The target is a bacterial DUF1064 domain-containing protein, or possibly one domain of it: MARAKAMKRRVPGQMSKTEERYAAALEARAAAKEIAEFHFEHVKLRLADNTFYTPDFMVIHNDQTMEFIEVKGSWNAPNQDKSRVKLKVAAETHQWARFSAVVPIAQKNGGGWDVEQIGPHKERA

The starting design is a 67-residue minibinder: QLFFDSDKDPEEAYEEFKKLKKVISDVFLKNGIDPQVFDFKDVSLEEFKKNKRVINAFIKNIIKNQQ

A model of the two together, with the target as the first chain:
């Protein structure tokens, strides 16, 4: 679940199970003060004429930099090509923020999250 | 230089926001950002308090990127 307060303000769609798991991870990081806050589906970002993209999560880091995160069930999921194109376009168009995609790592491979940073900014290199 | 300091009195920050909300809304629109949780036209003190950090973060990042 996104932060509890976000549910009252906006309910544009339901979280998938994978998104719920990632929201729980973000909640733990916020509680540990590793990030300042996060929000689920908080904004739409214009990519082109009549073309918008709603990132799954928006993270505000402790230094106030912003990161948008797209959660995927797997790297091989259906519609991965369309989703990846939108994410790449968003990252080029909105260079004031960072963009990432995350995929869960199977338990047999240690669990956790596989993170791919998208676009021109690679702050954690 | 940012008009919303997180340490400011919320009511003082809200009065500043109300004076500048058209400018802020235009910045969001110009940059293709549609906030889905509030409407700049009619933001209450309560809605402002809930969203002020997000609004501040957007503006800081956009301005920094424009140099």
């Amino acid at each position: 679940m996104a932060r509890a307060k976000a549910m009252k303000r906006r309910v544009p769609g339901q979280m998938s199970k994978t998104e719920e798991r990632y929201a729980a991870a973000l909640e733990a990081r916020a509680a540990a003060k590793e990030i300042a806050e996060f929000h689920f589906e908080h904004v739409k970002l214009r990519l082109a004429d009549n073309t918008f993209y709603t990132p799954d999560f928006m993270v505000i880091h402790n230094d106030q930099t912003m990161e948008f995160i797209e959660v995927k069930g797997s790297w091989n999921a259906p519609n991965q090509d369309k989703s990846r194109v939108k994410l790449k376009v968003a990252a080029e168009t909105h260079q004031w923020a960072r963009f990432s995609a995350v995929v869960p790592i199977a338990q047999k491979n240690g669990g956790g999250w596989d993170v791919e940073q998208i676009g021109p900014h690679k702050e954690r290199a | 230089q940012l008009f919303f300091d997180s340490d400011k009195d919320p009511e003082e920050a809200y009065e500043e926001f109300k004076k500048l909300k058209k400018v802020i809304s235009d910045v969001f629109l110009k940059n293709g950002i549609d906030p889905q949780v509030f409407d700049f036209k009619d933001v209450s003190l309560e809605e402002f308090k809930k969203n002020k950090r997000v609004i501040n973060a957007f503006i800081k990042n956009i301005i920094k990127n424009q140099q």

The site lies largely on the target's strands. It combines nonpolar Val43, Leu45, Met58, Ile60, Met66 and Phe68 with charged Glu37, Lys44 and Arg46, while loops supply His42, His94 and Trp96. The binder meets it with a short strand, the flanking loops and its second helix. Every structure and binding effect here is a model's prediction, presumably a reasonable guess, and none has been measured.

## Positions 33 and 53

What happens with valine in place of Ile33 and phenylalanine in place of Arg53? The pair is predicted to be neutral. On the binder's strand, the smaller valine keeps the target's Leu45 and Trp96 but loses Val43. On the second helix, phenylalanine trades a salt bridge to the target's Glu37 for packing against Ala36, Glu37 and Ile60. Gains and losses may cancel, and neither mutation is kept.

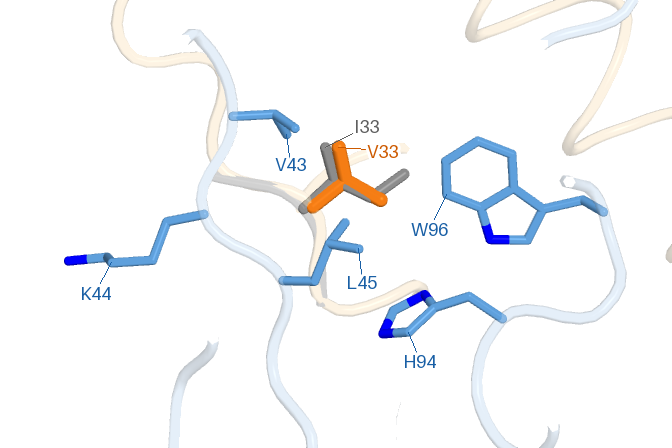
Valine (orange) in place of Ile33 (gray), with the target's Val43, Leu45 and Trp96 in blue. In every panel, a dashed line is a polar contact in that particular model; the text follows the consensus of the predictions, so the two can differ.

## Position 64

Does glutamate in place of Lys64 matter? The charge reversal is predicted to be neutral. Neither side chain at this second-helix position makes lasting contact with the target, and lysine stays.

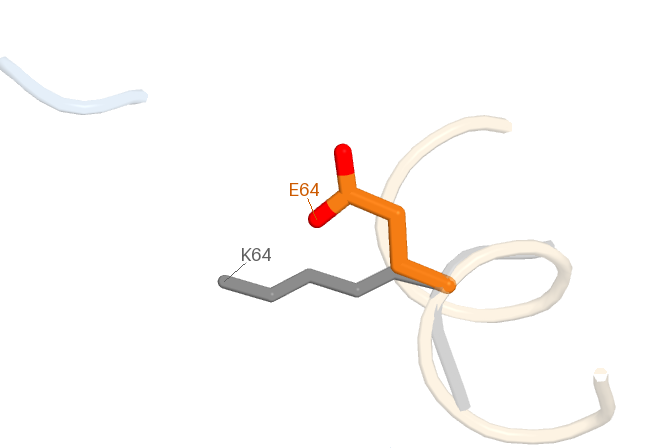
Glutamate in place of Lys64, with no target residue close enough to draw.

## Position 36

What about isoleucine in place of Gln36? This is predicted to be beneficial, and it gives a new best design so far. Both loop residues form a backbone hydrogen bond with the target's His42 and lie against His42, Val43 and Lys44. The partners are unchanged, so perhaps a nonpolar side chain simply covers them better. The gain comes although the binder's Lys60 loses its hydrogen bond to the target's Gln64.

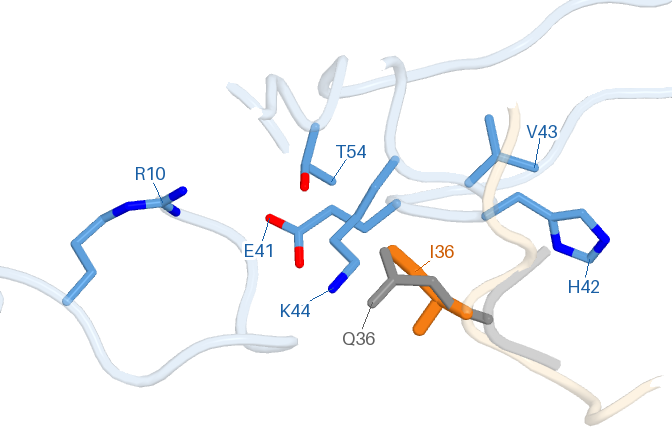
Isoleucine in place of Gln36, beside the target's His42, Val43 and Lys44.

## Positions 33 and 60

How does the best design so far take tyrosine in place of Ile33 and glutamine in place of Lys60? Together they are predicted to be strongly deleterious, and both are dropped. Isoleucine nestled against the target's Val43, Leu45 and Trp96, and lysine, on the second helix, against its Gln64. Now the binder cannot be placed reliably. Tyrosine may be too bulky, but the two effects cannot be separated.

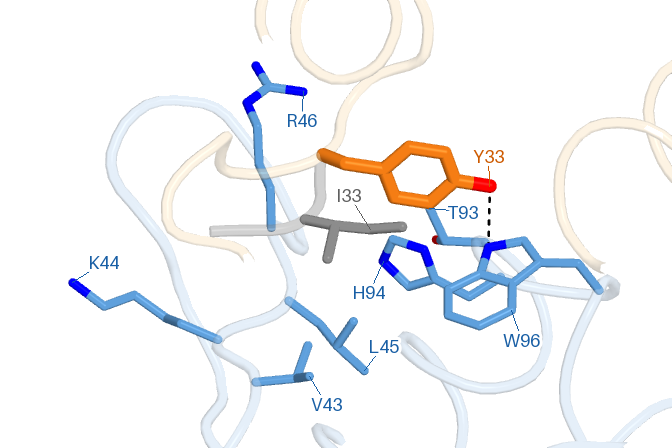
Tyrosine in place of Ile33, near the target's Val43, Leu45 and Trp96.

## Position 64 again

Does glutamate in place of Lys64 behave differently alongside the binder's Ile36? Again it is predicted to be neutral. The position still has no steady partner on the target, and the mutation is set aside.

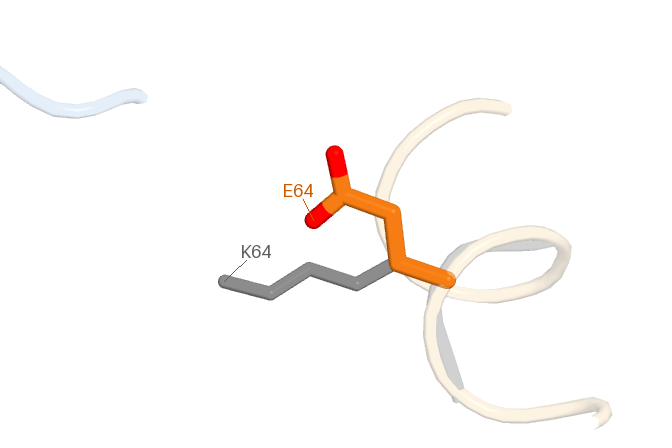
Glutamate in place of Lys64, with no target residue in range.

## Positions 33 and 60 again

What follows from threonine in place of Ile33, with glutamine in place of Lys60? This pair is predicted to be strongly deleterious and is discarded. Threonine only grazes the target's Val43, Leu45, Trp96 and their neighbors, while glutamine loses touch with its Gln64. The binder's Asn31 also loses a backbone hydrogen bond to the target's His94. A small polar residue plausibly suits this greasy patch poorly, though glutamine, present in both pairs, could share the blame.

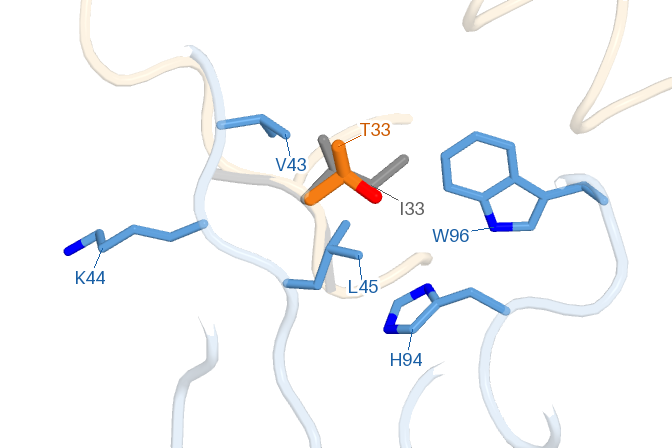
Threonine in place of Ile33, facing the target's Val43, Leu45, His94 and Trp96.

## Position 35

What does isoleucine in place of Pro35 do to the binder's strand? Its effect is predicted to be neutral. Isoleucine rests on the target's His42, which proline only brushed, and the binder's Arg53 adds packing on the target's Glu37. However, the binder's Ile33 and Val37 lose the target's Val43 and His42, respectively. Contacts seem merely to be redistributed, and proline stays.

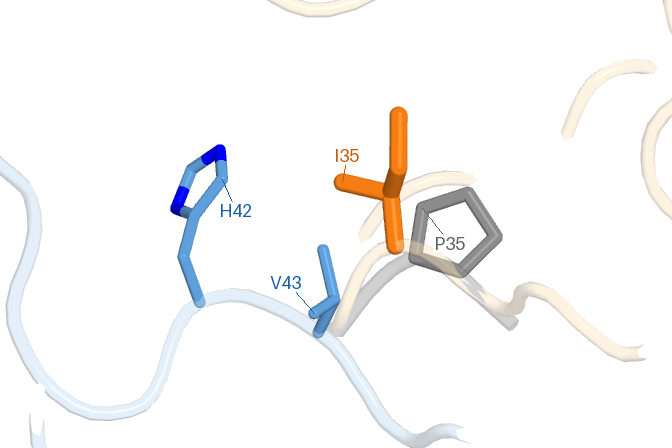
Isoleucine in place of Pro35, next to the target's His42 and Val43.

## Position 65

And alanine in place of Asn65, at the end of the second helix? The shortening is predicted to be neutral and is not adopted. Alanine still reaches the target's Trp96, suggesting that the amide contributes little.

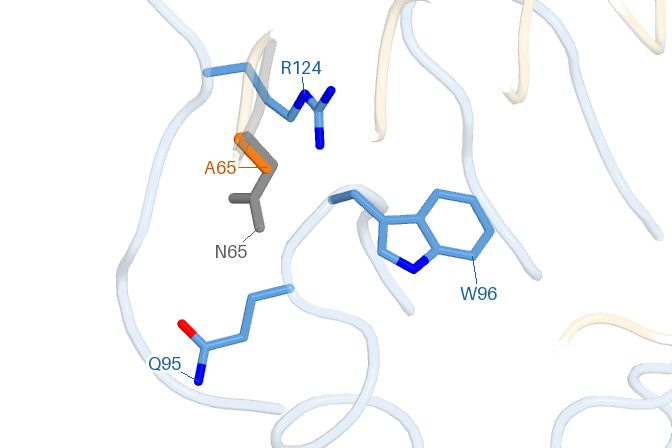
Alanine in place of Asn65, near the target's Gln95 and Trp96.

## Position 33

How does leucine in place of Ile33 fare on its own? It is predicted to be deleterious, so isoleucine remains. Leucine keeps the target's Val43 and Trp96 but misses Leu45, despite a new contact elsewhere between the binder's Val54 and the target's His42. The two isomers are equally large, so shape probably matters: isoleucine branches close to the backbone, a geometry that also suits strands.

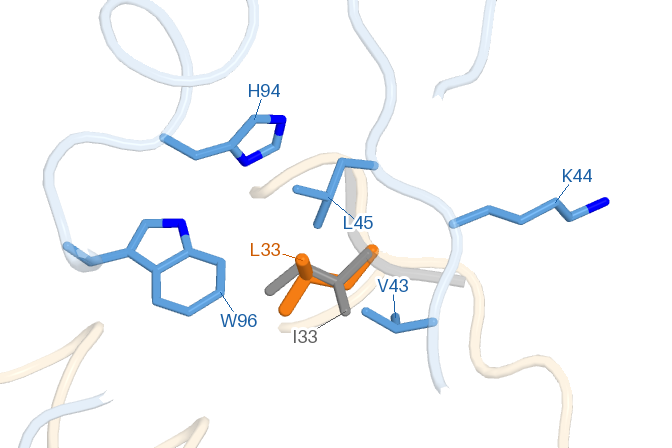
Leucine in place of Ile33, with the target's Val43, Leu45 and Trp96.

## Positions 37 and 51

What comes of leucine in place of both Val37 and Asn51? The combination is predicted to be deleterious and is left behind. In the loop, valine's packing on the target's His42 fades to a glancing touch, while position 51, on the second helix, remains marginal to that histidine. The binder's Phe38 gains contact with it, and Lys60 regains its hydrogen bond to the target's Gln64, so the contacts only partly explain the decline.

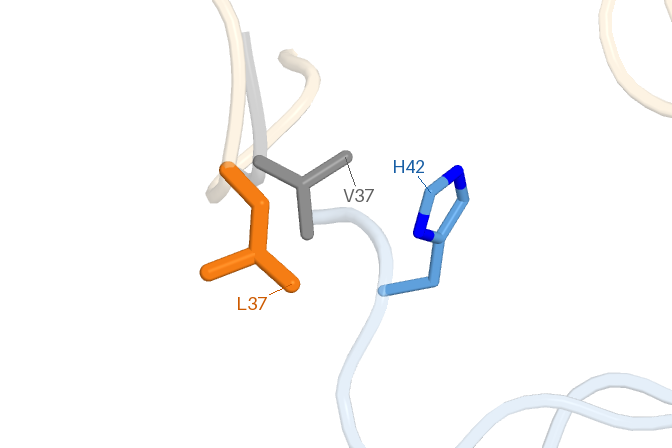
Leucine in place of Val37, beside the target's His42.

## Positions 54 and 60

What if the second helix carries leucine in place of both Val54 and Lys60? This design is predicted to be deleterious, and neither mutation is kept. Leucine at 54 holds the target's Met58 and Ile60 but loses His39, while leucine at 60 still meets its Gln64. The binder's Ile33 also slips off the target's Val43. Extra bulk at 54 may shift the helix, though either mutation could be responsible.

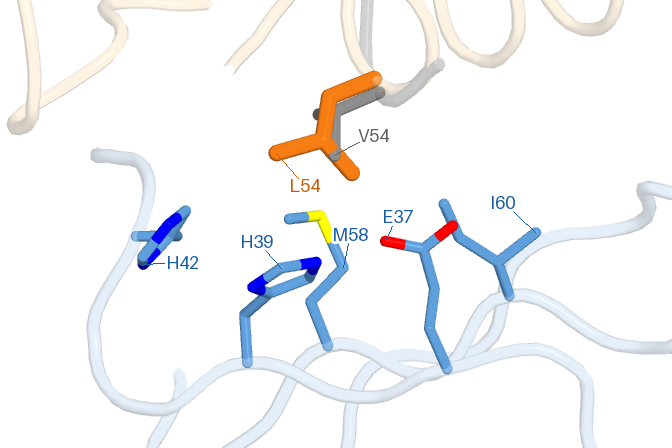
Leucine in place of Val54, near the target's His39, Met58 and Ile60.

## Position 36 again

What is the effect of leucine in place of Ile36? The swap is predicted to be neutral, and isoleucine stays. The backbone hydrogen bond to the target's His42 survives, as does packing on His42, Val43 and Lys44. Nonpolar character seems to count for more here than exact branching.

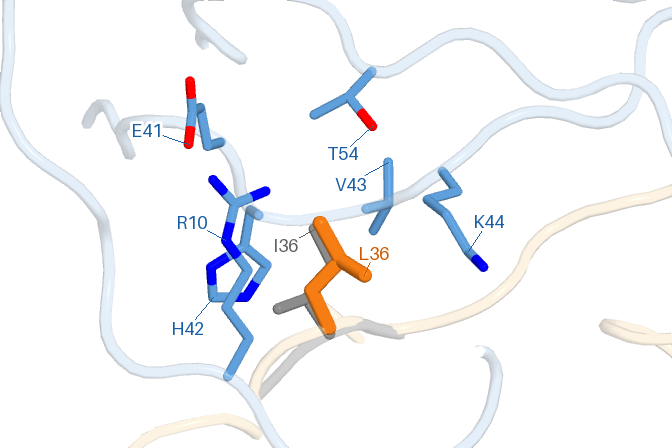
Leucine in place of Ile36, alongside the target's His42, Val43 and Lys44.

## Positions 58 and 65

How does the second helix respond to histidine in place of Phe58 and glutamine in place of Asn65? Jointly they are predicted to be neutral, and they are not carried forward. The smaller, more polar ring keeps the target's Val43, Met66 and Trp96 but loses Met58 and Phe68. Glutamine reaches the target's Gln95 as well as Trp96. New links from the binder's Val54 and Lys60 to the target's His42 and Gln64, respectively, may also compensate.

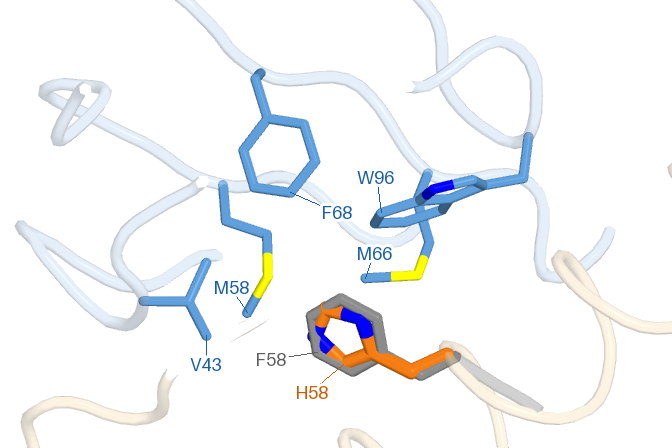
Histidine in place of Phe58, among the target's Val43, Met58, Met66, Phe68 and Trp96.

## Positions 31 and 61

What about tyrosine in place of both Asn31 and Asn61? The two are predicted to be strongly deleterious together, and both asparagines stay. Position 31, ending the first helix, loses its backbone hydrogen bond to the target's His94. On the second helix, Asn61 bonded to the backbone of the target's Gln64 and lay against Met66 and Trp96. Tyrosine instead bonds to the backbone of the target's Thr65 and leans on Gln64 and Thr65. One or both rings may be too large to sit as asparagine does.

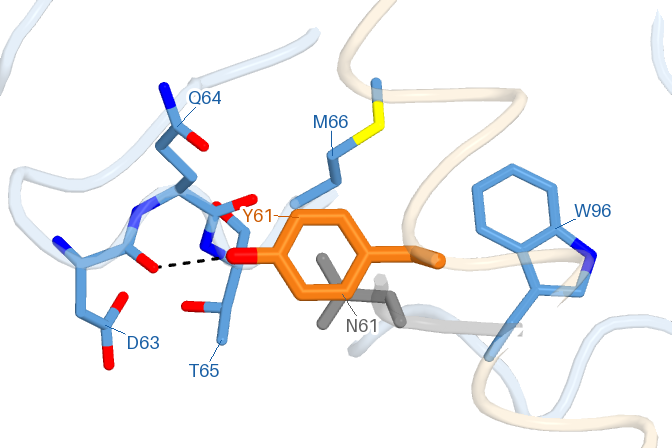
Tyrosine in place of Asn61, near the target's Gln64, Thr65, Met66 and Trp96.

## Position 57

Does valine in place of Ala57 change anything? It is predicted to be neutral, so alanine is retained. From the second helix, both touch the target's Ile60 and Met66. The extra methyl groups find no new partner, although the binder's Lys60 recovers its hydrogen bond to the target's Gln64.

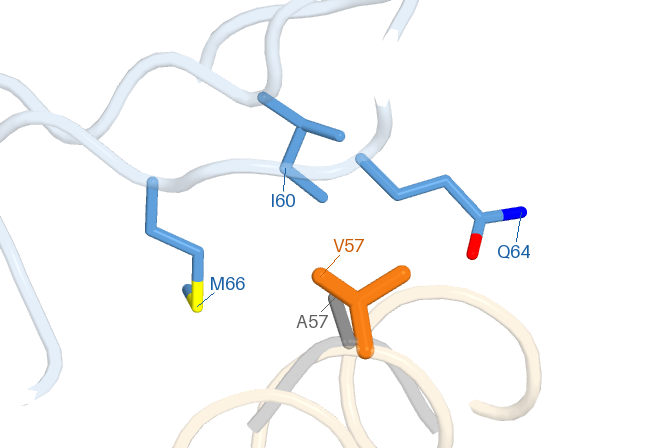
Valine in place of Ala57, facing the target's Ile60 and Met66.

## Positions 34 and 51

What happens with glutamate in place of both Asp34 and Asn51? The pair is predicted to be beneficial, and this becomes the best design so far. On the strand, the longer Glu34 preserves the backbone hydrogen bond, packing and salt bridge with the target's Lys44, and also reaches its Phe52. Glu51 forms a hydrogen bond with the target's His42, which asparagine hardly reached. Added length plausibly helps at both positions, but neither is tested alone.

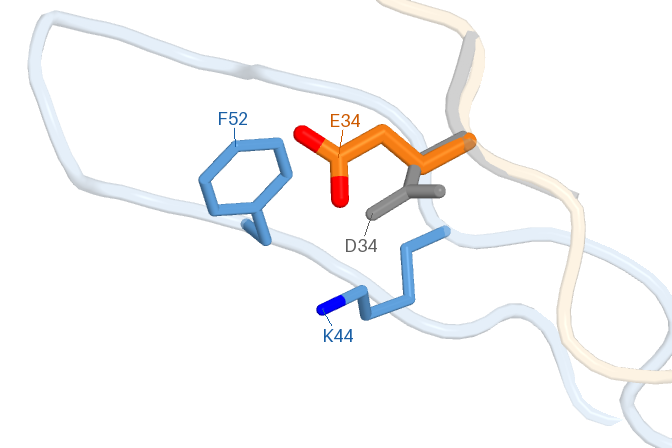
Glutamate in place of Asp34, with the target's Lys44 and Phe52.

## Position 29

What does lysine in place of Leu29 bring to the first helix? The mutation is predicted to be neutral and is passed over. Leucine has no stable contact with the target, and lysine only skims its Arg46.

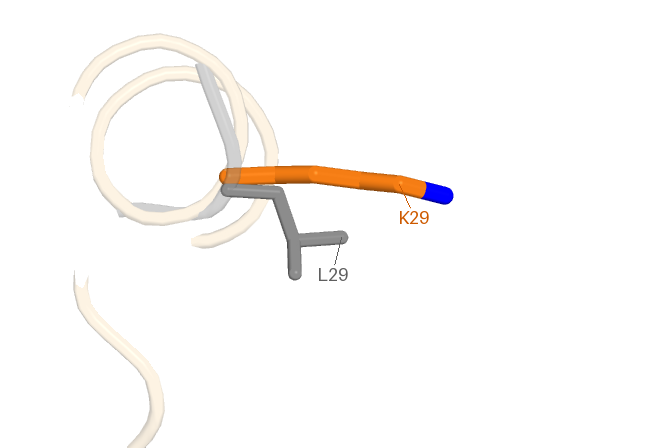
Lysine in place of Leu29, with no target residue near enough to show.

## Positions 33 and 64

How do valine in place of Ile33 and glutamate in place of Lys64 combine? They are predicted to be neutral, leaving the best design so far unchanged. Valine, branched like isoleucine, this time keeps all of the target's Val43, Leu45 and Trp96, and position 64 again makes no lasting contact.

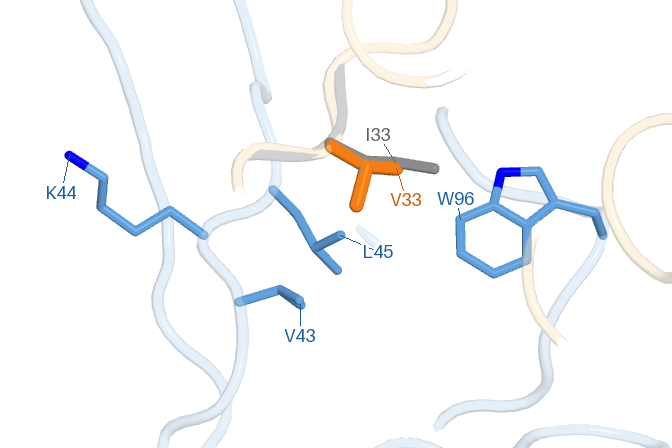
Valine in place of Ile33, beside the target's Val43, Leu45 and Trp96.

## What the target asks for

The best design overall has isoleucine in place of Gln36 and glutamate in place of both Asp34 and Asn51. It is predicted to be far better than the start, with a confidently modelled interface: QLFFDSDKDPEEAYEEFKKLKKVISDVFLKNGIEPIVFDFKDVSLEEFKKEKRVINAFIKNIIKNQQ

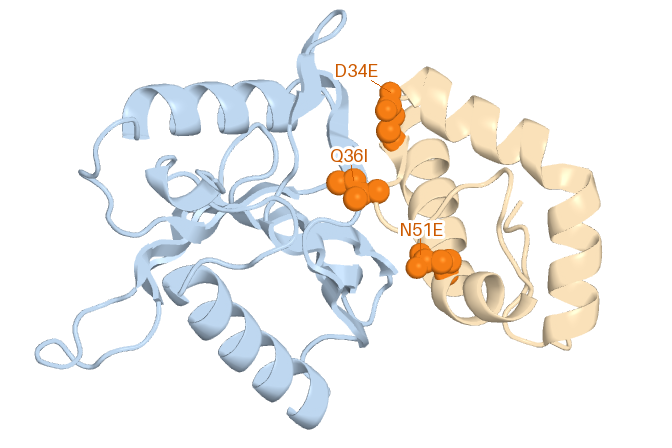
The final complex, with the target pale blue, the binder pale orange and the side chains that differ from the start as orange spheres.

The predictions favor a binder whose positions 32, 34 and 36 pair, backbone to backbone, with the target's Arg46, Lys44 and His42. Along that stretch they favor isoleucine or valine at 33, against the target's Leu45 and Trp96, and isoleucine or leucine at 36. Glutamates at 34 and 51, favored as a pair, engage the target's Lys44 and His42.

On the second helix, the favored arrangement has compact Val54, alanine or valine at 57, and a ring at 58 over the target's nonpolar patch. Asn61 bonds to the target's backbone and joins Ile62 and Asn65 against its Trp96. Binder positions 29, 35, 64 and 65 tolerate the alternatives tried.

The predictions argue against leucine at 33. They also disfavor these pairs, within which blame is uncertain: tyrosine or threonine at 33 with glutamine at 60, tyrosines at 31 and 61, leucines at 37 and 51, and leucines at 54 and 60.